# Antibody design against an AraC-type DNA-binding protein

An asparagine stands near the middle of this largely helical site, offering hydrogen bonds amid hydrophobic side chains and scattered charges. The target is an AraC-type DNA-binding protein from Chitinophagaceae, possibly just one domain of it, and the binder is an antibody Fv.

Target: MDRVFQFTIDNFRDPISLPQVAEIACMSVPAFCNYFKRSTKKTYIDFLNEIRIGCACNLLLETQQTVLDICYESGYNTMANFHKQFLKVKGRTPLQYRKAFE

Starting design: VH: EVQLVESGGGLVQPGRSLRLSCAASGFTFSKSVMHWARQVPGKGLEWVSGIGPSGKKAEYADSVKGRFAMSRDNAKNSLYLEMNSLRTEDTALYYCAKFGSGRVKHPFLVMDVWGQGTTVTVSS VL: DIQMTQSPSSLSASVGDRVTITCRASQSIKIFLSWYQQKPGKAPKLLINSAVFLYSGVPPWFSGSGSGTDFTLTISSLQPEDFATYYCQQNDVLPWTFGQGTKVEIK

This is the structural model for those sequences.
């Protein structure tokens, strides 16, 4: 489990696939998914999105980077998916979040 | 090395005002979200307020909202907490803290470095 | 506001013991939980970011687990320097809120 967490924090800005993380855990993909959900009560994909959105929150508060630049720096390839995940995780848009401490 | 040094604590009577300062060094203060937290002796920690890098907007815990005003001077690398209408329950050790991931590759902003605190006692 | 409840409030343990501290949030905070260590007369020190990520320089016998509402800090083999008070804190929704603390004392 610790290897999976370390791999994720080192690489979340880049594409990550379930086969990659299953290999790091020395498990098949189905076995990894069951193990991860049992251990964390969350899917790996939801966990990854929470990390990426946490990174986006940091950048929104401490930099003047555009929302578009933050989307890519957080590991997302489209603004549509970035906004969807940000709203799901934080309950507001990236711009609304930035204004909390503006 | 990151350093945060609080000052301005003391003994004050209920209903009076006090201004705390925090001197910051070892990081880019003007880009950091800054916070005040407090600890009642023998009790837990409480977040008090936070302020964005520009200093234009601060957020407050409900217990201090309307009475405390947080500000910063980025030219002086200084953070301030103006505490008005002080009550005995405001008696605490007050810390300043910075948001950041500091010296590690963590992507998340948390209060990662804290000062040693300055004591405020509100008593007759 | 999100209430954070720690259990136990205090415990006594011996060097080498496995110590487990729990933290419960009044609503889901996803993974946005920090653990702090505080020794008498000292500022809090960050141990764990985002439920499971050890802060740099934290000894490997600390670990964190959980997500949603239930979180655990584990000290797998308690060392003499680990006698302290431990706090959880949620970083999901303002205002940030702390647990009441867990004091770990020498037996």
């Amino acid at each position: 489990m610790d290897r999976v967490f370390q791999f994720t924090i080192d690489n979340f800005r880049d594409p990550i696939s379930l086969p990659q993380v299953a290999e790091i855990a020395c498990m098949s993909v189905p076995a990894f998914c069951n193990y991860f959900k049992r251990s964390t009560k969350k899917t790996y994909i939801d966990f990854l999105n929470e990390i990426r959105i946490g990174c986006a929150c940091n950048l929104l508060l401490e930099t003047q980077q555009t929302v578009l630049d933050i989307c890519y720096e957080s590991g997302y390839n489209t603004m549509a998916n970035f906004h969807k995940q940000f709203l799901k995780v934080k309950g507001r848009t990236p711009l609304q979040y930035r204004k909390a401490f503006e | 090395e990151v350093q945060l040094v609080e000052s301005g604590g003391g003994l004050v009577q209920p209903g009076r005002s006090l201004r705390l300062s925090c001197a910051a060094s070892g990081f880019t203060f003007s880009k950091s979200v800054m916070h005040w937290a407090r600890q009642v002796p023998g009790k837990g920690l409480e977040w008090v307020s936070g302020i964005g890098p520009s200093g234009k907007k601060a957020e407050y815990a409900d217990s201090v909202k309307g009475r405390f005003a947080m500000s910063r001077d980025n030219a002086k690398n200084s953070l301030y907490l103006e505490m008005n209408s002080l009550r005995t329950e405001d008696t605490a050790l007050y810390y300043c803290a910075k948001f950041g991931s500091g010296r590690v590759k963590h992507p998340f902003l948390v209060m990662d470095v804290w000062g040693q605190g300055t004591t405020v006692t509100v008593s007759s | 506001d999100i209430q954070m409840t720690q259990s136990p409030s205090s415990l006594s343990a011996s060097v080498g013991d496995r110590v487990t501290i729990t933290c419960r949030a009044s609503q889901s905070i996803k993974i946005f939980l920090s653990w702090y260590q505080q020794k008498p007369g000292k500022a809090p020190k960050l141990l764990i970011n985002s439920a499971v990520f050890l802060y740099s320089g934290v000894p490997p016998w600390f670990s964190g687990s959980g997500s949603g509402t239930d979180f655990t800090l584990t000290i797998s083999s308690l060392q003499p320097e680990d006698f302290a008070t431990y706090y959880c804190q949620q970083n999901d929704v303002l205002p940030w809120t702390f647990g009441q603390g867990t004091k770990v004392e020498i037996k």

All structures are computed, and so is every verdict on whether an edit strengthens, weakens or maintains binding; nothing is measured. H: and L: mark the antibody's heavy and light chains, and residues without a prefix belong to the target. Numbering is sequential along each chain and follows no antibody scheme.

At the start, CDR-H3 lies over that asparagine, N58, while the light chain reaches from F5 to K90. Each design is compared with the reference, the best design up to that point.

## H:L109R and L:D92L

Combining H:L109R in CDR-H3 with L:D92L in CDR-L3 is predicted to be harmful. The arginine keeps the backbone hydrogen bond to N58 and adds a salt bridge with E62, but gives up the leucine's contact with L61. The light-chain edit removes a salt bridge with K90. This design alone cannot apportion the cost.

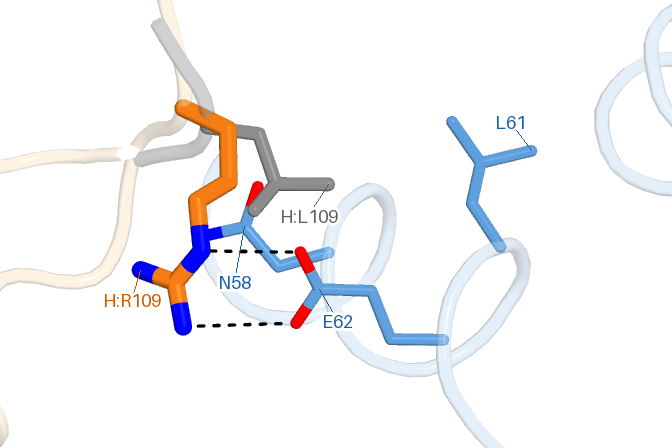
H:L109R near N58, L61 and E62, with the old side chain gray, the new one orange and target residues blue. Here and below, any dashes link polar atoms that lie close in one sampled model; the discussion ignores those that don't recur across predictions.

## L:D92L

On its own, L:D92L is expected to reduce affinity. Leucine rests against K90 and retains the backbone hydrogen bond to it, but cannot pair with its charge. L:K30 also loses its bond to the V89 backbone. The lysine appears to prefer an acidic partner, and this edit could account for the previous result without the arginine.

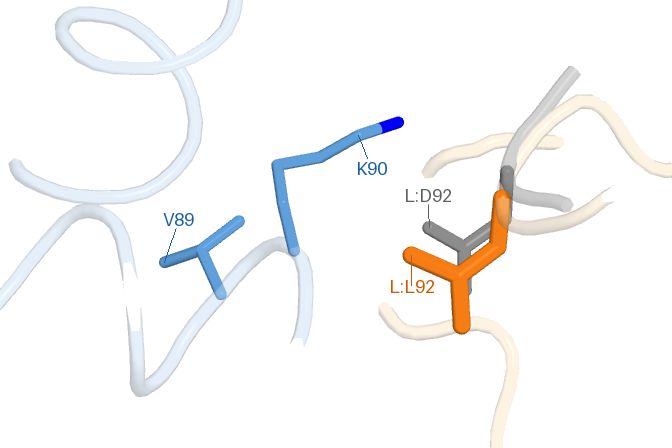
L:D92L beside V89 and K90.

## H:L109W

With H:L109W, the antibody is less likely to bind, by the model. Tryptophan still meets N58 and E62 but, like arginine, misses L61. Farther away, H:K57 loses its backbone bond to E102. Leucine's compact, branched shape may fit here better than a larger side chain.

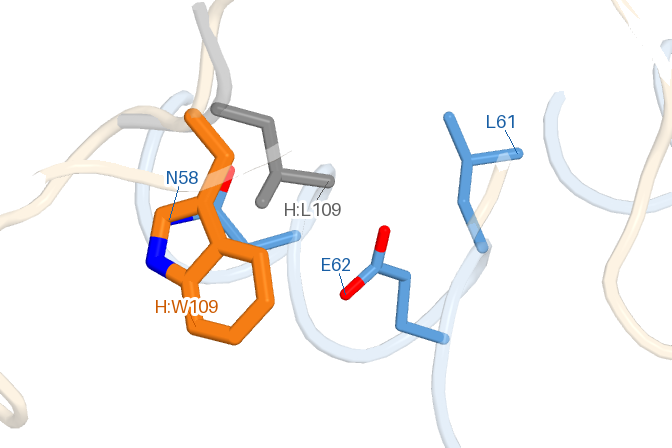
H:L109W with N58, L61 and E62.

## H:P53Y

The CDR-H2 edit H:P53Y is predicted to be harmful. Proline only grazes L61 and F101, whereas tyrosine lies against F101 and E102 and gains a backbone bond to F101. However, H:E59 and L:L94 both lose F101, and L:D92 loses its backbone bond to K90. The ring seems to displace existing partners.

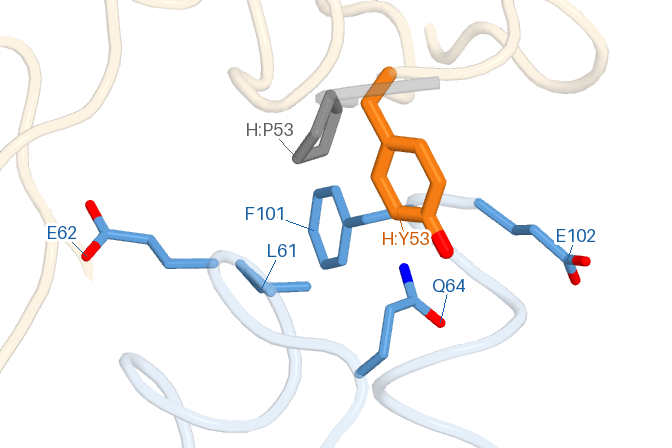
H:P53Y among L61, E62, Q64, F101 and E102.

## H:S32T

H:S32T, in CDR-H1, is expected to enhance affinity and becomes the reference. Serine and threonine alike barely reach E62, so direct contact does not explain the gain. Around them, H:V33 moves from F101 to E62, H:F108 picks up F12, and H:G100 takes over from H:P107 in making a backbone bond to N58. The added methyl group may act by resettling the loops.

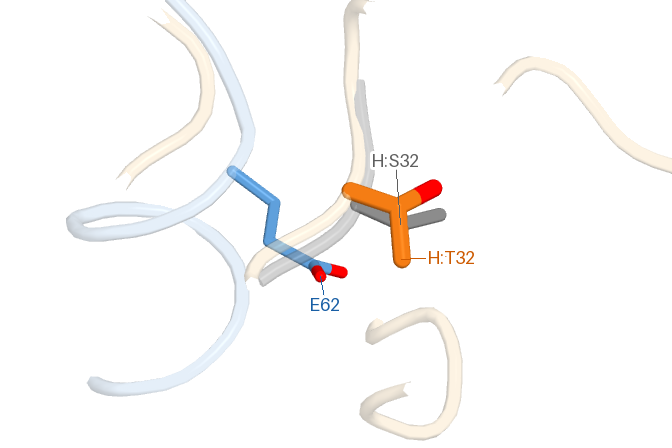
H:S32T near E62.

## H:T32R and H:F108Q

Pairing H:T32R with H:F108Q in CDR-H3 makes binding less likely, by the model. Arginine forms a salt bridge with E62, but glutamine only brushes G54, leaving the surface of I9, F12, G54 and C55 that phenylalanine covered. The H:G100 bond to N58 also disappears. Lost hydrophobic contact is a plausible cause, though the edits are not separated.

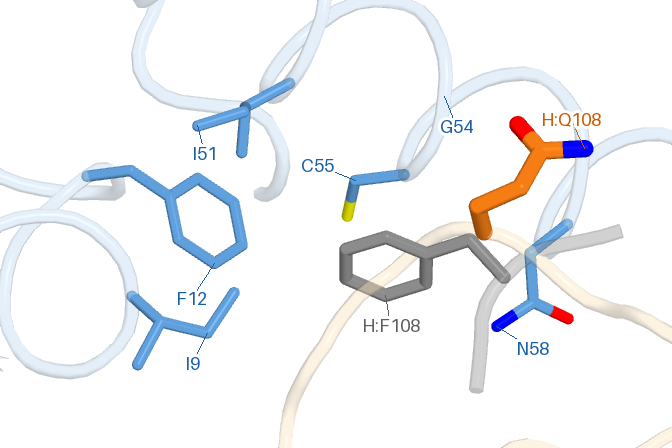
H:F108Q facing I9, F12, I51, G54, C55 and N58.

## H:F108D

The model expects H:F108D to reduce affinity. Aspartate gains a backbone bond to N58 but abandons the same nonpolar patch, and new contacts from H:P107 to I9 and I51 do not make up for it. This single edit supports the inference that the patch needs a large hydrophobic side chain.

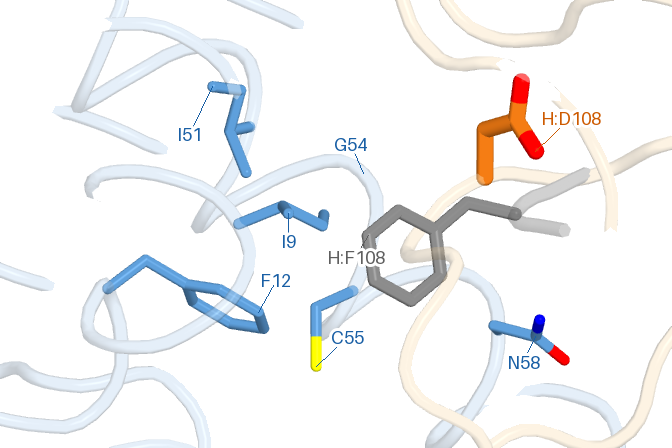
H:F108D with I9, F12, I51, G54, C55 and N58.

## L:F32H and L:F53Y

Together, L:F32H in CDR-L1 and L:F53Y in CDR-L2 are predicted to be very harmful. In the reference, L:F32 lies along E50, G54, V89 and K90, while L:F53 nestles among F5, I9, F47 and I51. The variant cannot be placed confidently on the target, so its contacts are unknown. Both edits add polarity, which may be costly against largely nonpolar surfaces, but either could be responsible.

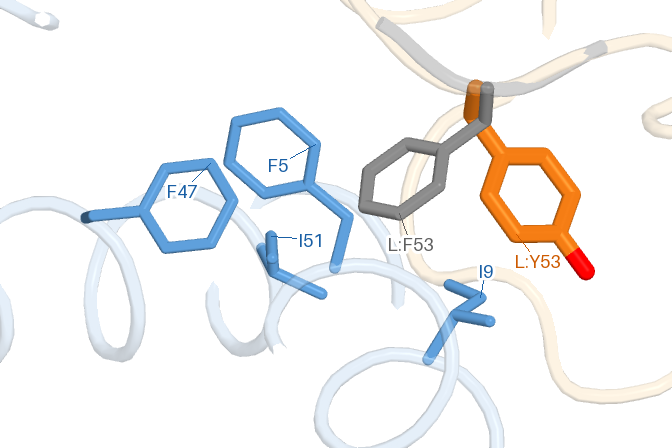
L:F53Y laid onto the earlier design's pose, with F5, I9, F47 and I51.

## H:P53V and H:P107S

Replacing two prolines, through H:P53V in CDR-H2 and H:P107S in CDR-H3, is predicted to be helpful, and both edits enter the reference. Valine, like the proline before it, only skims L61 and E62. Serine just reaches N58, where proline had no stable contact.

The larger changes lie elsewhere. H:V33 releases E62, which now hydrogen-bonds to H:S101 and the H:G102 backbone, and H:R103 settles against L59. Proline restricts backbone shape, so these edits may free the loops to rearrange.

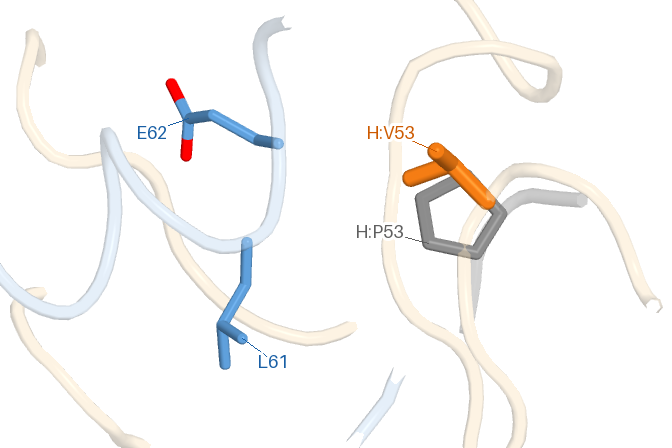
H:P53V near L61 and E62.

## H:E59K

Reversing a CDR-H2 charge with H:E59K is predicted to be harmless but no real improvement, so the reference keeps glutamate. Both residues lean on F101, suggesting that their carbon stems matter more than their charges.

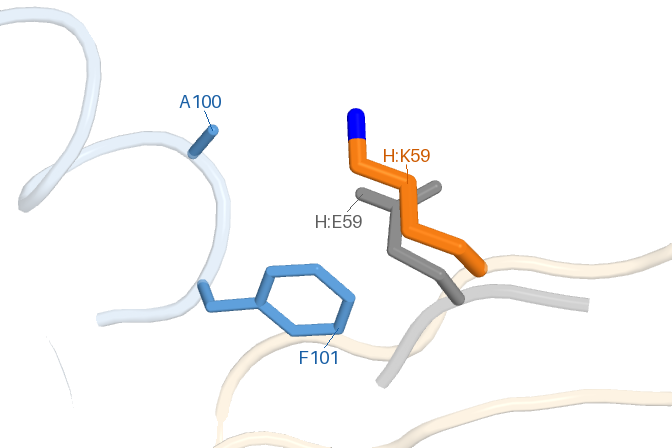
H:E59K beside A100 and F101.

## H:S101L

H:S101L, in CDR-H3, leaves the antibody less likely to bind, by the model. Leucine lacks the hydroxyl that bonds to E62 and finds no lasting partner. H:G102 loses its backbone bonds to R13 and E62, H:R103 leaves L59, and H:V33 returns to E62. The serine apparently helps hold this stretch of loop in place.

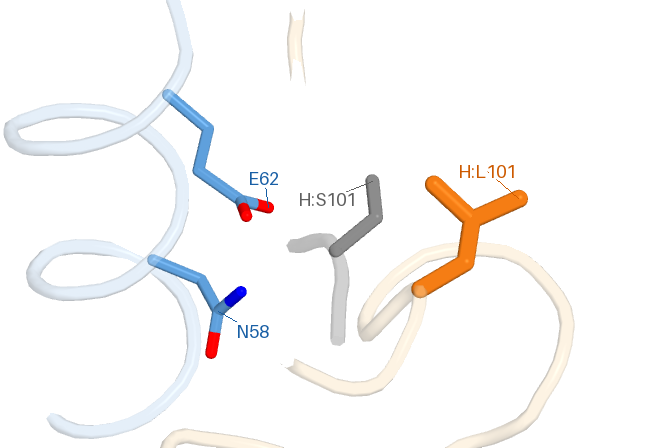
H:S101L near N58 and E62.

## H:S101P and L:I31V

Affinity is expected to fall when H:S101P accompanies L:I31V in CDR-L1. Proline cannot donate a hydrogen bond to E62 and scarcely meets N58, while H:G100 and H:G102 lose their backbone bonds to the target. The shorter valine keeps E50 but trades I51 for K42 and F47. The heavy-chain losses resemble those with H:S101L, leaving the valine's own effect uncertain.

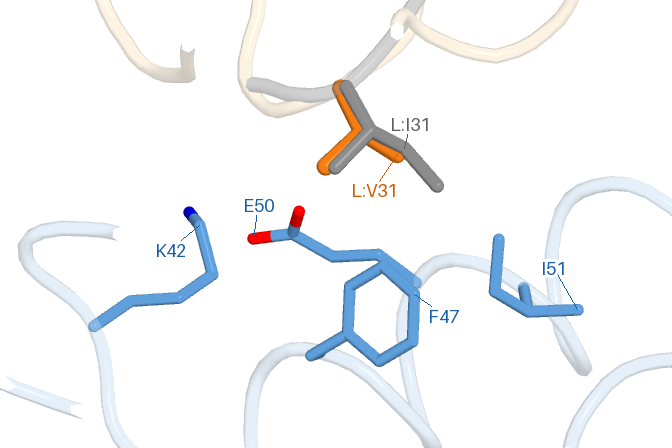
L:I31V among K42, F47, E50 and I51.

## H:S101R and L:F32Y

The combination of H:S101R and L:F32Y is predicted to be harmful. Each edit looks reasonable locally: arginine replaces the hydrogen bond to E62 with a salt bridge, and tyrosine keeps the ring's contacts while bonding to the E50 backbone. Yet H:G102 loses E62, H:R103 loses L59, and H:K105 loses its salt bridge with D10. Arginine may be too long for this loop arrangement, although the tyrosine could also contribute.

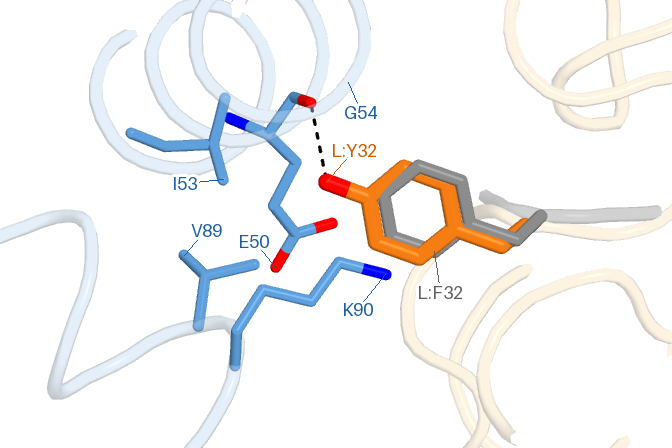
L:F32Y with E50, I53, G54, V89 and K90.

## H:V53P

Restoring proline with H:V53P is expected to reduce affinity. Proline makes closer contact with E62 than valine does, and H:V33 and H:F99 join it there, but H:S101 and H:G102 lose their bonds to that glutamate. Since H:S107 remains, this isolates a contribution from the valine, probably in leaving E62 available to CDR-H3.

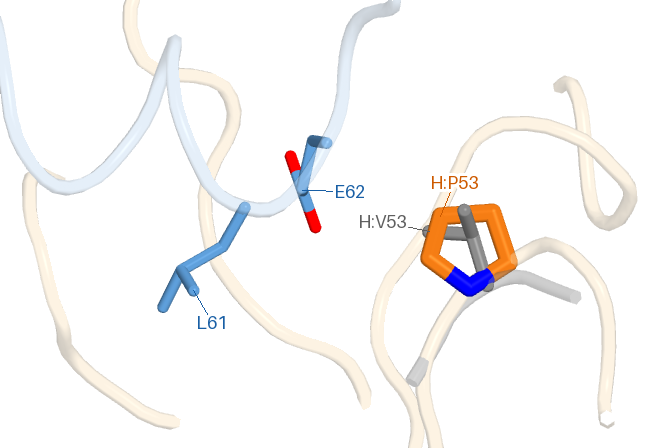
H:V53P near L61 and E62.

## H:G52S and H:G102L

With H:G52S in CDR-H2 and H:G102L in CDR-H3, binding is less likely, by the model. Serine firms up a faint contact with F101. Leucine reaches C55, N58 and L59, but the glycine's backbone bonds to R13 and E62 vanish. H:S101 also loses E62, and H:R103 loses L59 and Q65. The loop may need glycine's small size and flexibility, though neither edit is tested alone.

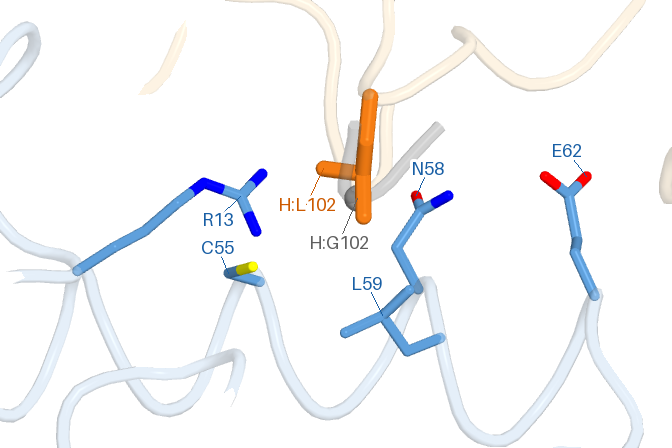
H:G102L among R13, C55, N58, L59 and E62.

## What this target wants

The best design carries H:S32T, H:P53V and H:P107S. It has a confidently modelled interface and is predicted to be far more likely to bind than the start.

Final design: VH: EVQLVESGGGLVQPGRSLRLSCAASGFTFSKTVMHWARQVPGKGLEWVSGIGVSGKKAEYADSVKGRFAMSRDNAKNSLYLEMNSLRTEDTALYYCAKFGSGRVKHSFLVMDVWGQGTTVTVSS VL: DIQMTQSPSSLSASVGDRVTITCRASQSIKIFLSWYQQKPGKAPKLLINSAVFLYSGVPPWFSGSGSGTDFTLTISSLQPEDFATYYCQQNDVLPWTFGQGTKVEIK

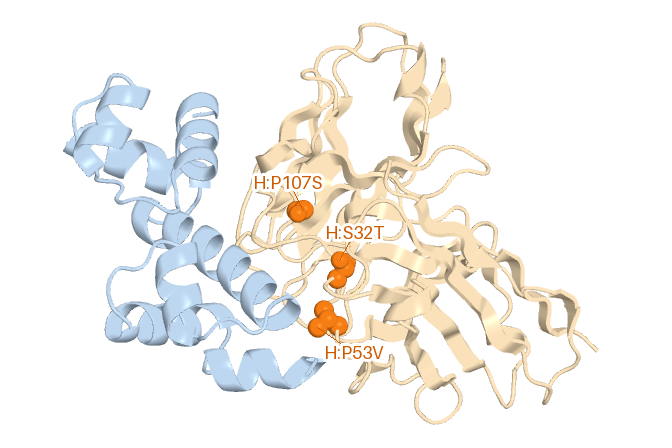
The final complex, with the target pale blue, the binder pale orange and side chains that differ from the start as orange spheres.

The predictions favor hydrophobic cover on either side of the chain boundary: H:F108 over F12, G54 and C55, L:F53 among F5, I9, F47 and I51, and L:F32 against V89 and K90. The light-chain rings are never edited singly, so their individual roles are less certain. Leucine is preferred at H:L109, and K90 favors the acid of L:D92. H:E59 tolerates either charge.

They also favor a closely fitted CDR-H3, with the H:G100 and H:L109 backbones bonding to N58, and small residues at H:S101 and H:G102 engaging E62. H:R103 and H:K105 add salt bridges with E73 and D10, though neither is tested directly. H:T32 and H:V53 appear to support the fit while hardly touching the target.

The predictions argue against polar replacements for H:F108, tyrosine or proline in place of H:V53, and edits that win a local contact while breaking the hydrogen bonds around E62. No design that adds an arginine salt bridge to E62 improves predicted binding, although each also carries a second edit.